# Reshaping a nanobody's interface with FliW

The starting design was a 113-residue nanobody modelled against the flagellar assembly factor FliW from Actinomycetes. Structures and binding changes alike came from computed predictions of each variant's interface, not from measurement.

Target sequence: MSLAPAHVHPVAPLPGLPEHLEFSLDGLDDDGILFALRSLADPAVRLFVVRPEAFFDGYAPGADADTREALALGEGDDPLLFVVVNPGAKGTPTTANLLAPVMVNPSTGAAAQVVLDGWPLRAPLG

Starting nanobody: DVQLQASGGGSVQAGGSLRLSCVASQNLDRFNPFGWYRQVPGSQRERVALIHEDLALYAGSVEGRFTISRDNAKNSIYLQMNNLKPEDSAVYYCRADTGRSYWGQGTQVTVSS

Predicted complex (target, then binder):
């Protein structure tokens, strides 16, 4: 697995965060599973993301040609995949947004949240 | 240095419940993740649950049956284990990540059919 870059730069604003163009990507556990994606402009703006391969066998969406161009991915390079997770209400599980992964160029930190088809918006972790 | 003391293991019949406790020697930062791991002899240690703030993550094999929680007043992390199965039998270890990983010495859980 490629190491995650310390900073990410969305090529277009993330949905719901139009004024936040630069984020730190901070590892929270020593196994490299859970990260905080924090706005550099306002650190109170924070998303939790996980590497989906730790939780979802068979989830390995590729970047399409437009996404590869937007992220400046070279031929044969694969993006890193992260999915936003949200804690459940009391008594409900944490869920992951498999519909719209955040794809990251590991060499540059360029990132895009890509809306897919056929994947759940709220997949239970586990 | 942080010392972690895990307890609460024991023997129980399938379908039963146990509550594991992990007491820390220092007040841990609530924003650092804590985890419960388990190991069967001859296998690698596997992550069972991880908690950071109010975000809890679980292995699929325990989802819906186990609950990780935290009581800062008692410097304690808990794992409530319900509807236990024989495949849950293992030594359970708590872990804290505070710049480096700290491990408890483990507590044995044995579930009989």
């Amino acid at each position: 697995m490629s190491l995650a870059p310390a900073h990410v730069h969305p090529v277009a604003p993330l949905p719901g965060l139009p004024e936040h163009l630069e984020f730190s990507l901070d590892g929270l556990d020593d196994d490299g599973i859970l990260f905080a994606l924090r706005s550099l402009a306002d650190p109170a703006v924070r998303l939790f993301v996980v590497r989906p391969e730790a939780f979802f066998d068979g989830y390995a969406p590729g970047a399409d040609a437009d996404t590869r161009e937007a992220l400046a991915l070279g031929e044969g390079d694969d993006p890193l995949l992260f999915v936003v997770v949200n804690p459940g209400a009391k008594g409900t599980p944490t869920t992951a947004n498999l519909l719209a992964p955040v794809m990251v160029n590991p060499s540059t930190g360029a990132a895009a949240q890509v809306v897919l088809d056929g994947w759940p918006l709220r997949a239970p972790l586990g | 240095d942080v010392q972690l003391q895990a307890s609460g293991g024991g023997s129980v019949q399938a379908g039963g419940s146990l509550r594991l406790s992990c007491v820390a020697s220092q007040n841990l930062d609530r924003f650092n993740p804590f985890g419960w791991y388990r190991q069967v002899p001859g296998s690698q240690r596997e992550r069972v649950a991880l908690i950071h703030e109010d975000l809890a993550l679980y292995a699929g094999s325990v989802e819906g049956r186990f609950t990780i929680s935290r009581d800062n007043a008692k410097n304690s992390i808990y794992l409530q284990m319900n509807n236990l199965k024989p495949e849950d039998s293992a030594v359970y270890y708590c872990r804290a990540d505070t710049g480096r990983s700290y491990w408890g010495q483990g507590t044995q859980v044995t579930v009989s059919s």

Residues are numbered sequentially along each chain, without an antibody numbering scheme. The nanobody's CDR2 lay against a largely hydrophobic patch, where its L50, H52 and L55 together covered target L28, L34, F48, V85, P87 and T94. Nearby, binder E53 formed a salt bridge with target R46. The target's acidic D29–D31 loop met CDR1 residue P33, framework residues Y37 and R47, and CDR3 residues R95, D97 and S101.

Each step made substitutions in the reference, meaning the best nanobody so far, and was judged against it.

## Step 1: L55→W

With L55→W in CDR2, predicted affinity fell sharply. The leucine had nestled among target L34, F48, V85, P87 and T94, whereas the variant could not be placed reliably. Tryptophan was probably too large for this pocket.

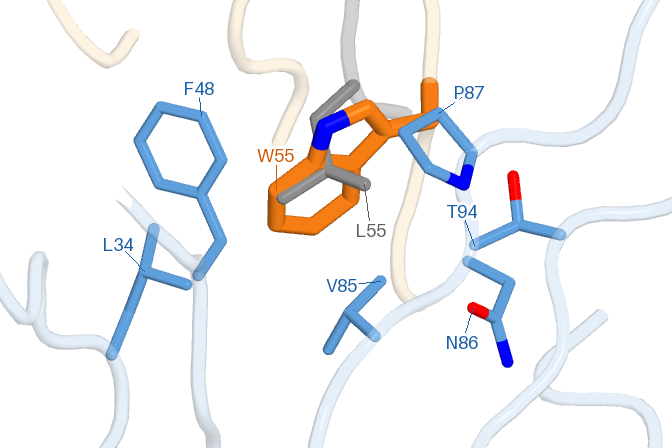
L55→W among target L34, F48, V85 and P87, with the old side chain gray, the new one orange and target residues blue. Here and below, any dashes link polar atoms that lie close in one sampled model; a bond that most other predictions lack is treated as absent in the text.

## Step 2: L57→F

L57→F, also in CDR2, gave a much poorer predicted binder. The leucine had only grazed target L34, V50, F55, T94 and L125, yet replacing it left the binding mode uncertain. A rigid aromatic ring may have fitted this surface less well.

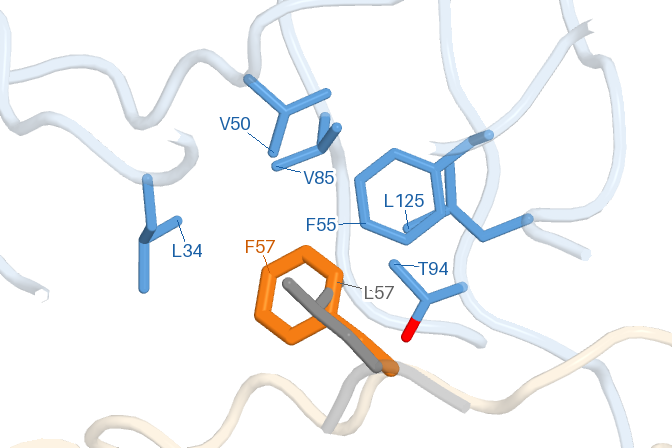
L57→F beside target L34, V50, F55 and L125.

## Step 3: Y58→E

Predicted affinity rose greatly with Y58→E in CDR2, and this variant became the reference. Tyrosine had brushed target F55, L125 and G126, while glutamate made a backbone-to-backbone hydrogen bond with G126, the last residue of the target chain. Binder R47 gained a hydrogen bond to the backbone of target A54, and binder L50 and L55 reached target D29 and N86, respectively. Since E58 bonded through its main chain, removing the ring may have mattered more than adding a charge.

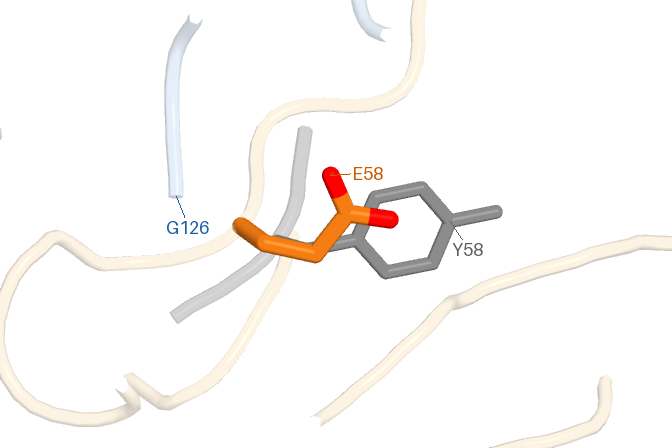
Y58→E next to target G126.

## Step 4: L50→F

L50→F decreased predicted affinity steeply. This CDR2 leucine had rested against target D29 and I33, and no dependable complex emerged with phenylalanine. There may have been too little room beside the target loop.

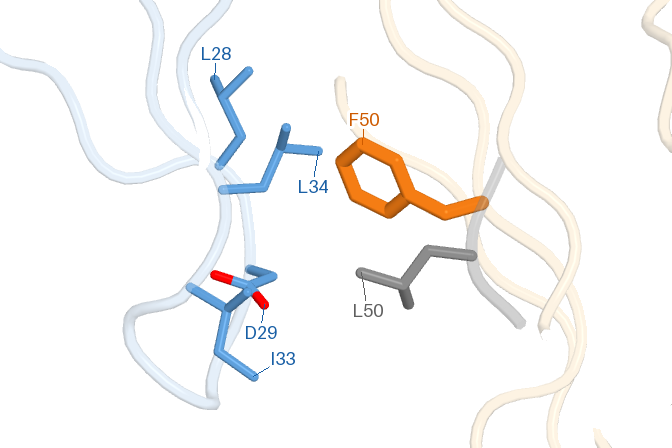
L50→F near target L28, D29, I33 and L34.

## Step 5: N32→R, D54→E and D97→F

Combining N32→R, D54→E and D97→F produced a far poorer predicted binder, with no well-defined placement. N32 in CDR1 had lacked a steady partner, D54 in CDR2 had touched target P87, and D97 in CDR3 had hydrogen-bonded to the backbone of target D30. Losing that bond may have hurt, but the three effects could not be separated.

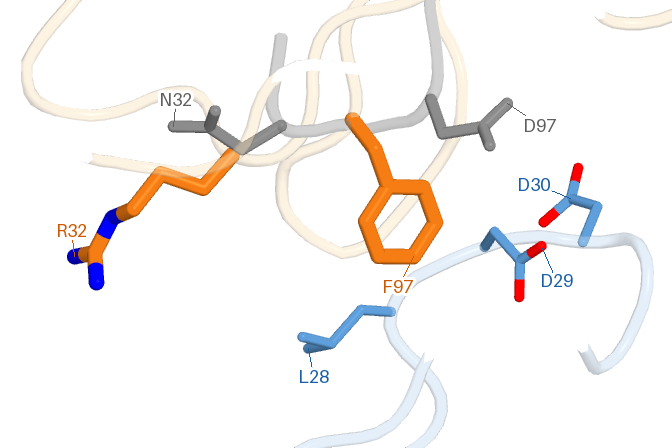
D97→F and N32→R with target L28, D29 and D30.

## Step 6: L55→G

Predicted affinity fell heavily with L55→G. Glycine removed the side chain that had contacted target F48, V85, N86, P87 and T94, and the complex became uncertain. Together with the tryptophan result, this suggested a pocket that needed filling without crowding.

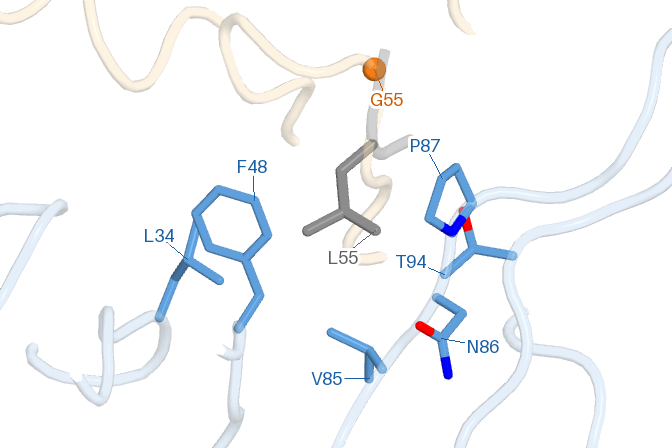
L55→G, overlaid on the reference pose, among target F48, V85, P87 and T94.

## Step 7: D54→G

D54→G caused a large decrease in predicted affinity. Aspartate had leaned on target P87, whereas glycine only skimmed P87 and T94. Binder L50 also lost target D29, and binder L55 lost target T94. Glycine's flexibility may have loosened the surrounding CDR2.

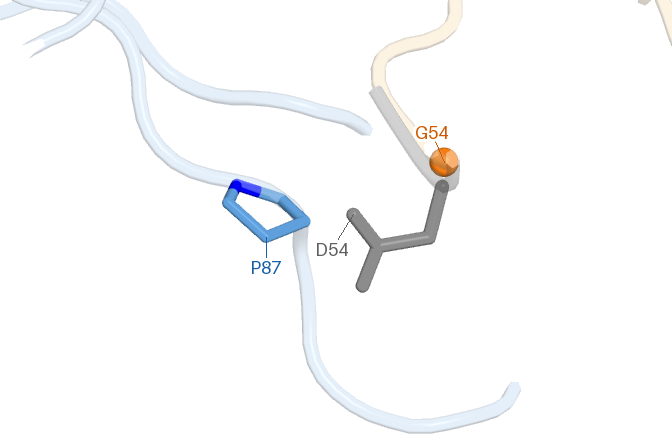
D54→G beside target P87.

## Step 8: L55→V, A59→S and R95→N

The variant carrying L55→V, A59→S and R95→N was a much poorer predicted binder and had no convincing pose. It shortened the pocket-filling leucine, altered a marginal contact with target G126, and removed the arginine that paired with target D31. The first and last changes seemed the likelier causes, though neither was isolated.

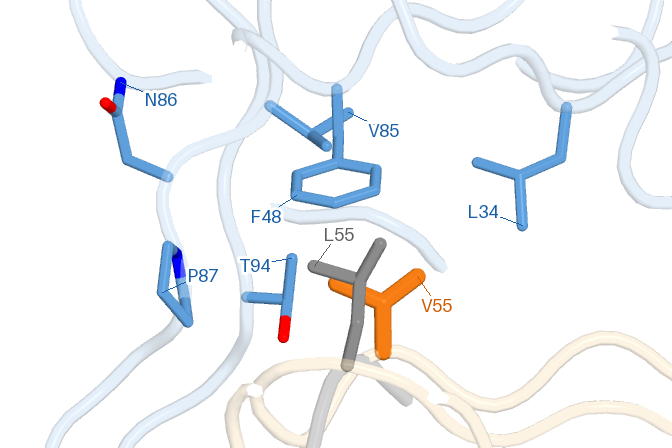
L55→V among target L34, F48, V85 and P87.

## Step 9: D54→L

With D54→L, predicted affinity dropped far below that of the reference. A hydrophobic side chain might seem suited to target P87, the aspartate's packing partner, but the nanobody could no longer be positioned with confidence. That contact alone did not explain why aspartate fared better than both glycine and leucine.

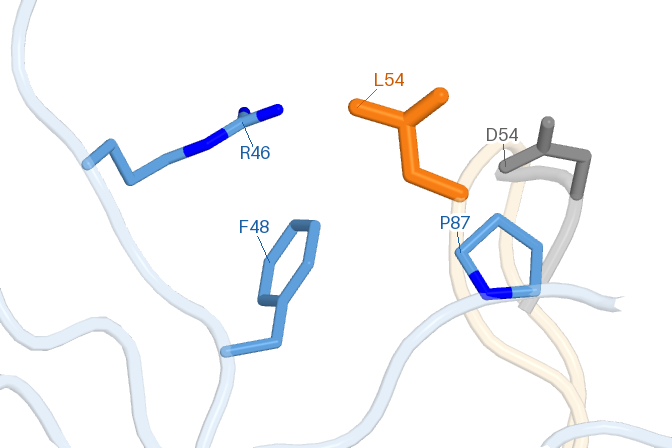
D54→L, overlaid on the reference pose, near target R46, F48 and P87.

## Step 10: D54→S, L57→Y and E58→N

Together, D54→S, L57→Y and E58→N lowered predicted affinity greatly and left the pose unresolved. In the reference, D54 touched target P87, L57 lay against target L34, V50, F55 and L125, and E58 bonded to target G126. The ring at position 57 echoed step 2, but any of the substitutions could have contributed.

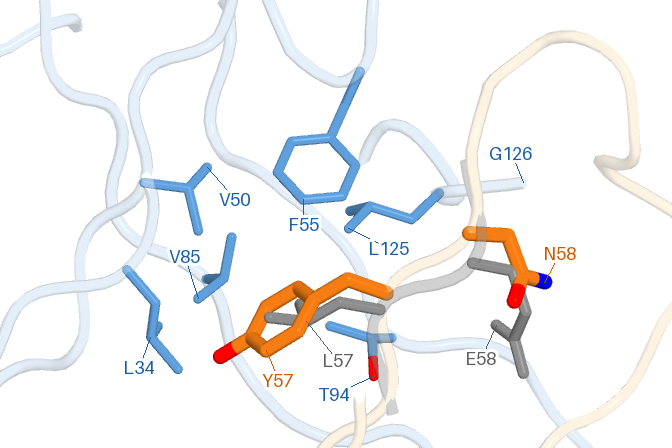
L57→Y and E58→N, overlaid on the reference pose, with target V50, F55, L125 and G126.

## Step 11: P33→A

P33→A in CDR1 gave a far better predicted binder and joined Y58→E in the reference. Proline had contacted target L28 and D29. Alanine kept only D29, but neighbouring binder N32 took up L28, and the backbones of CDR3 residues G99 and R100 gained hydrogen bonds to target D30. Binder R47, D54 and L55 lost their respective contacts with target A54, P87 and N86. Releasing proline's backbone constraint plausibly let the nanobody settle more closely around the acidic loop.

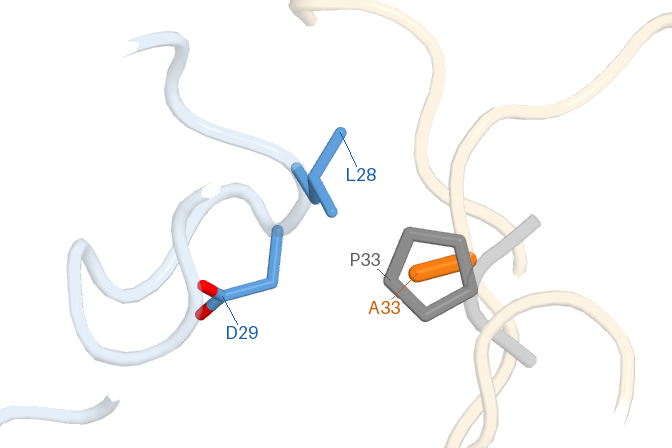
P33→A beside target L28 and D29.

## Step 12: A56→G

Predicted affinity decreased sharply with A56→G in CDR2. Alanine's backbone had hydrogen-bonded to target T94, and the variant found no reliable pose. Glycine can form the same bond, so the methyl group may have helped hold the backbone in shape.

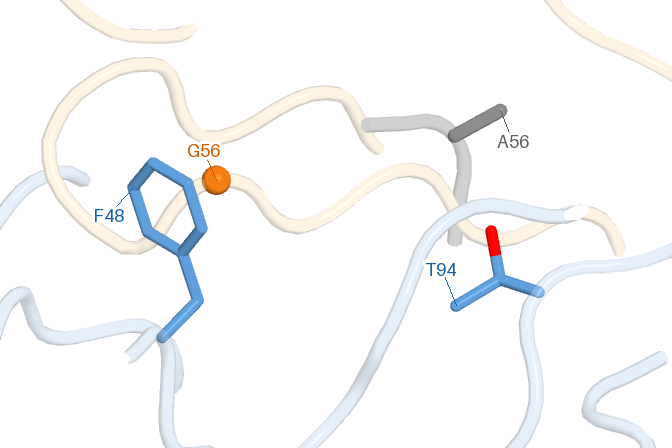
A56→G, overlaid on the reference pose, near target F48 and T94.

## Step 13: H52→Y

H52→Y in CDR2 left predicted affinity essentially unchanged and was not kept. Like histidine, tyrosine lay against target L28, L34 and F48, suggesting that either ring suited the patch. Binder A33 gained a main-chain hydrogen bond with target L28, and binder L55 regained target N86, without a clear net benefit.

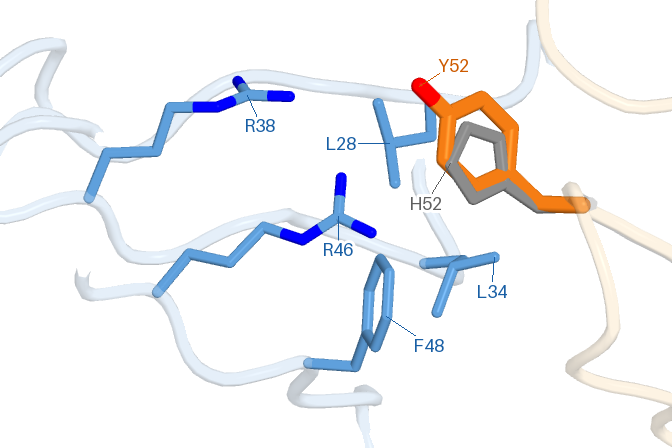
H52→Y with target L28, L34, R38, R46 and F48.

## Step 14: F34→L, H52→Y and A59→T

Predicted affinity increased with F34→L, H52→Y and A59→T, and all three entered the reference. Binder position 34 in CDR1 had no steady target contact before or after. Y52 lay against target L28 and F48, although it and binder L50 no longer reached target L34. T59 lightly touched target F55 as well as G126.

The A33 hydrogen bond and L55 contact from step 13 reappeared. Because tyrosine alone had been neutral, the gain presumably involved position 34 or 59, perhaps in concert with it. The contacts did not show how.

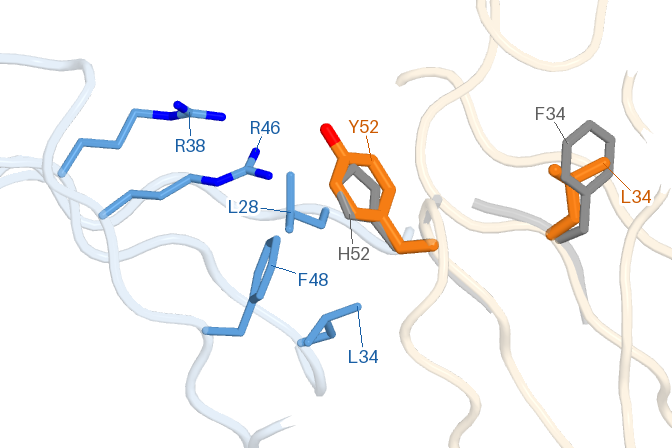
H52→Y and F34→L with target L28, L34, R46 and F48.

## Step 15: Y52→R, A56→N and S101→N

Y52→R, A56→N and S101→N made a much poorer predicted binder, whose placement was uncertain. Y52 had covered target L28 and F48, while A56 and S101 had hydrogen-bonded to target T94 and D30, respectively. Putting a charge against the hydrophobic patch was one possible cause, untested on its own.

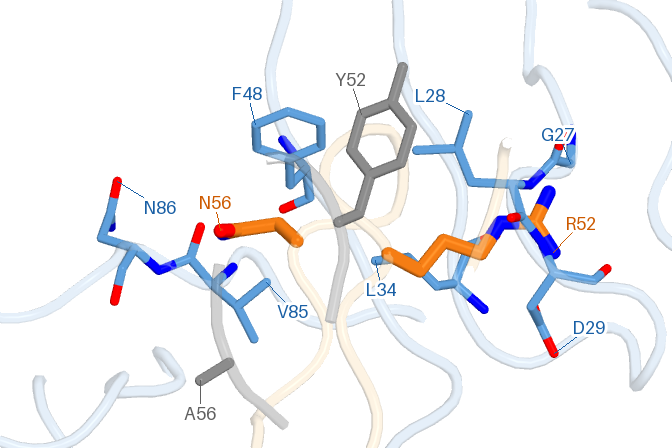
Y52→R and A56→N, overlaid on the reference pose, near target L28, L34, F48 and V85.

## Step 16: S101→K

Predicted affinity held about level with S101→K in CDR3, so the reference kept serine. Lysine exchanged serine's hydrogen bonds to target D30 for packing against it and a salt bridge with target D31. Meanwhile, binder Y37 and R47 lost their interactions with D31. The new charge pair apparently displaced existing partners instead of adding to them.

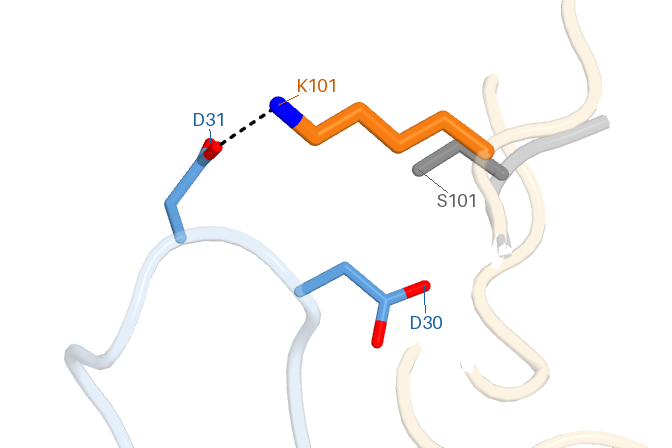
S101→K beside target D30 and D31.

## Step 17: L55→S, L57→A and D97→K

A large fall in predicted affinity followed L55→S, L57→A and D97→K, and no trustworthy pose remained. Lysine might have relieved the repulsion between binder D97 and target D29 and D30, though at the risk of the bond to D30's backbone. Any benefit was probably outweighed by trimming both leucines, which had covered target L34, F48, V50 and their neighbours.

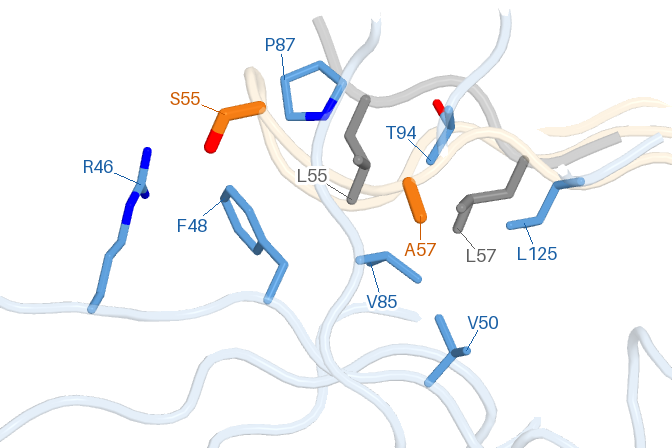
L55→S and L57→A, overlaid on the reference pose, with target F48, V50, V85 and L125.

## Step 18: E53→K

E53→K in CDR2 yielded a far poorer predicted binder. The salt bridge with target R46 disappeared, the nanobody shifted, and lysine hydrogen-bonded to the backbone of target Q113. Binder N32 and A33 lost their hold on target L28 and D29. Repulsion between the lysine and R46 probably encouraged the move.

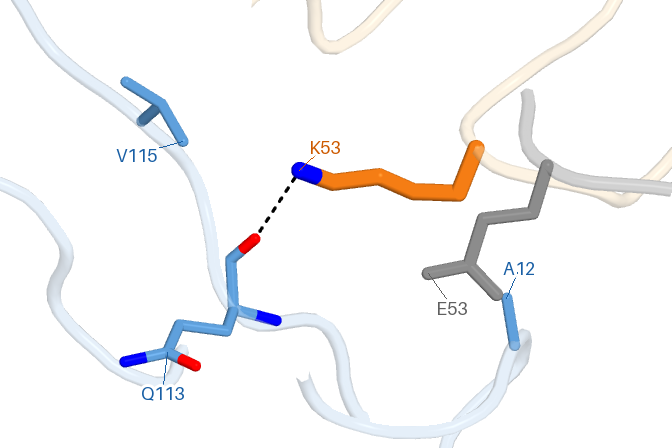
E53→K, with the reference nanobody overlaid on the new pose, near target A12, Q113 and V115.

## The final design

The best design was the reference from step 14. It carried P33→A, F34→L, H52→Y, Y58→E and A59→T, and was a far better predicted binder than the start, with a confidently modelled interface.

Final nanobody: DVQLQASGGGSVQAGGSLRLSCVASQNLDRFNALGWYRQVPGSQRERVALIYEDLALETGSVEGRFTISRDNAKNSIYLQMNNLKPEDSAVYYCRADTGRSYWGQGTQVTVSS

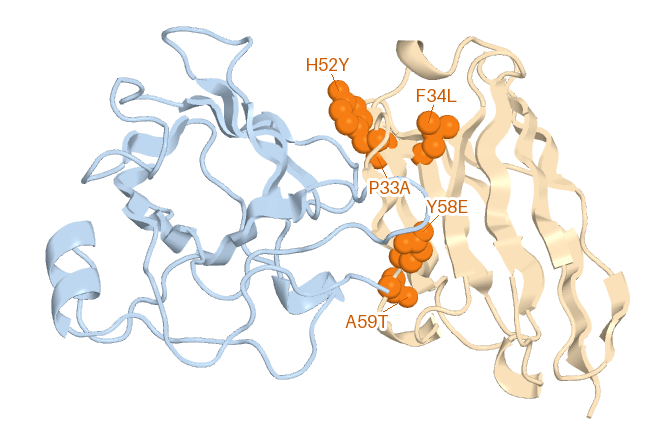
The final complex, with FliW pale blue, the nanobody pale orange and the substituted side chains as orange spheres.

## What FliW wanted from a binder

At the hydrophobic patch, the predictions favored leucines at binder positions 50, 55 and 57, a histidine or tyrosine ring at 52, and an acidic E53 facing target R46. They also favored keeping D54 and A56. At the acidic loop, the preferred design met target D31 with Y37, R47 and R95, and target D30 with CDR3 hydrogen bonds. The largest predicted gains came from alanine at 33 and glutamate at 58, both accompanied by new backbone hydrogen bonds.

The predictions argued against bulky aromatics in place of the CDR2 leucines, glycine at binder positions 54 to 56, and charge reversal at 53. An extra positive charge at 101 offered no predicted advantage, apparently because target D31 already had partners.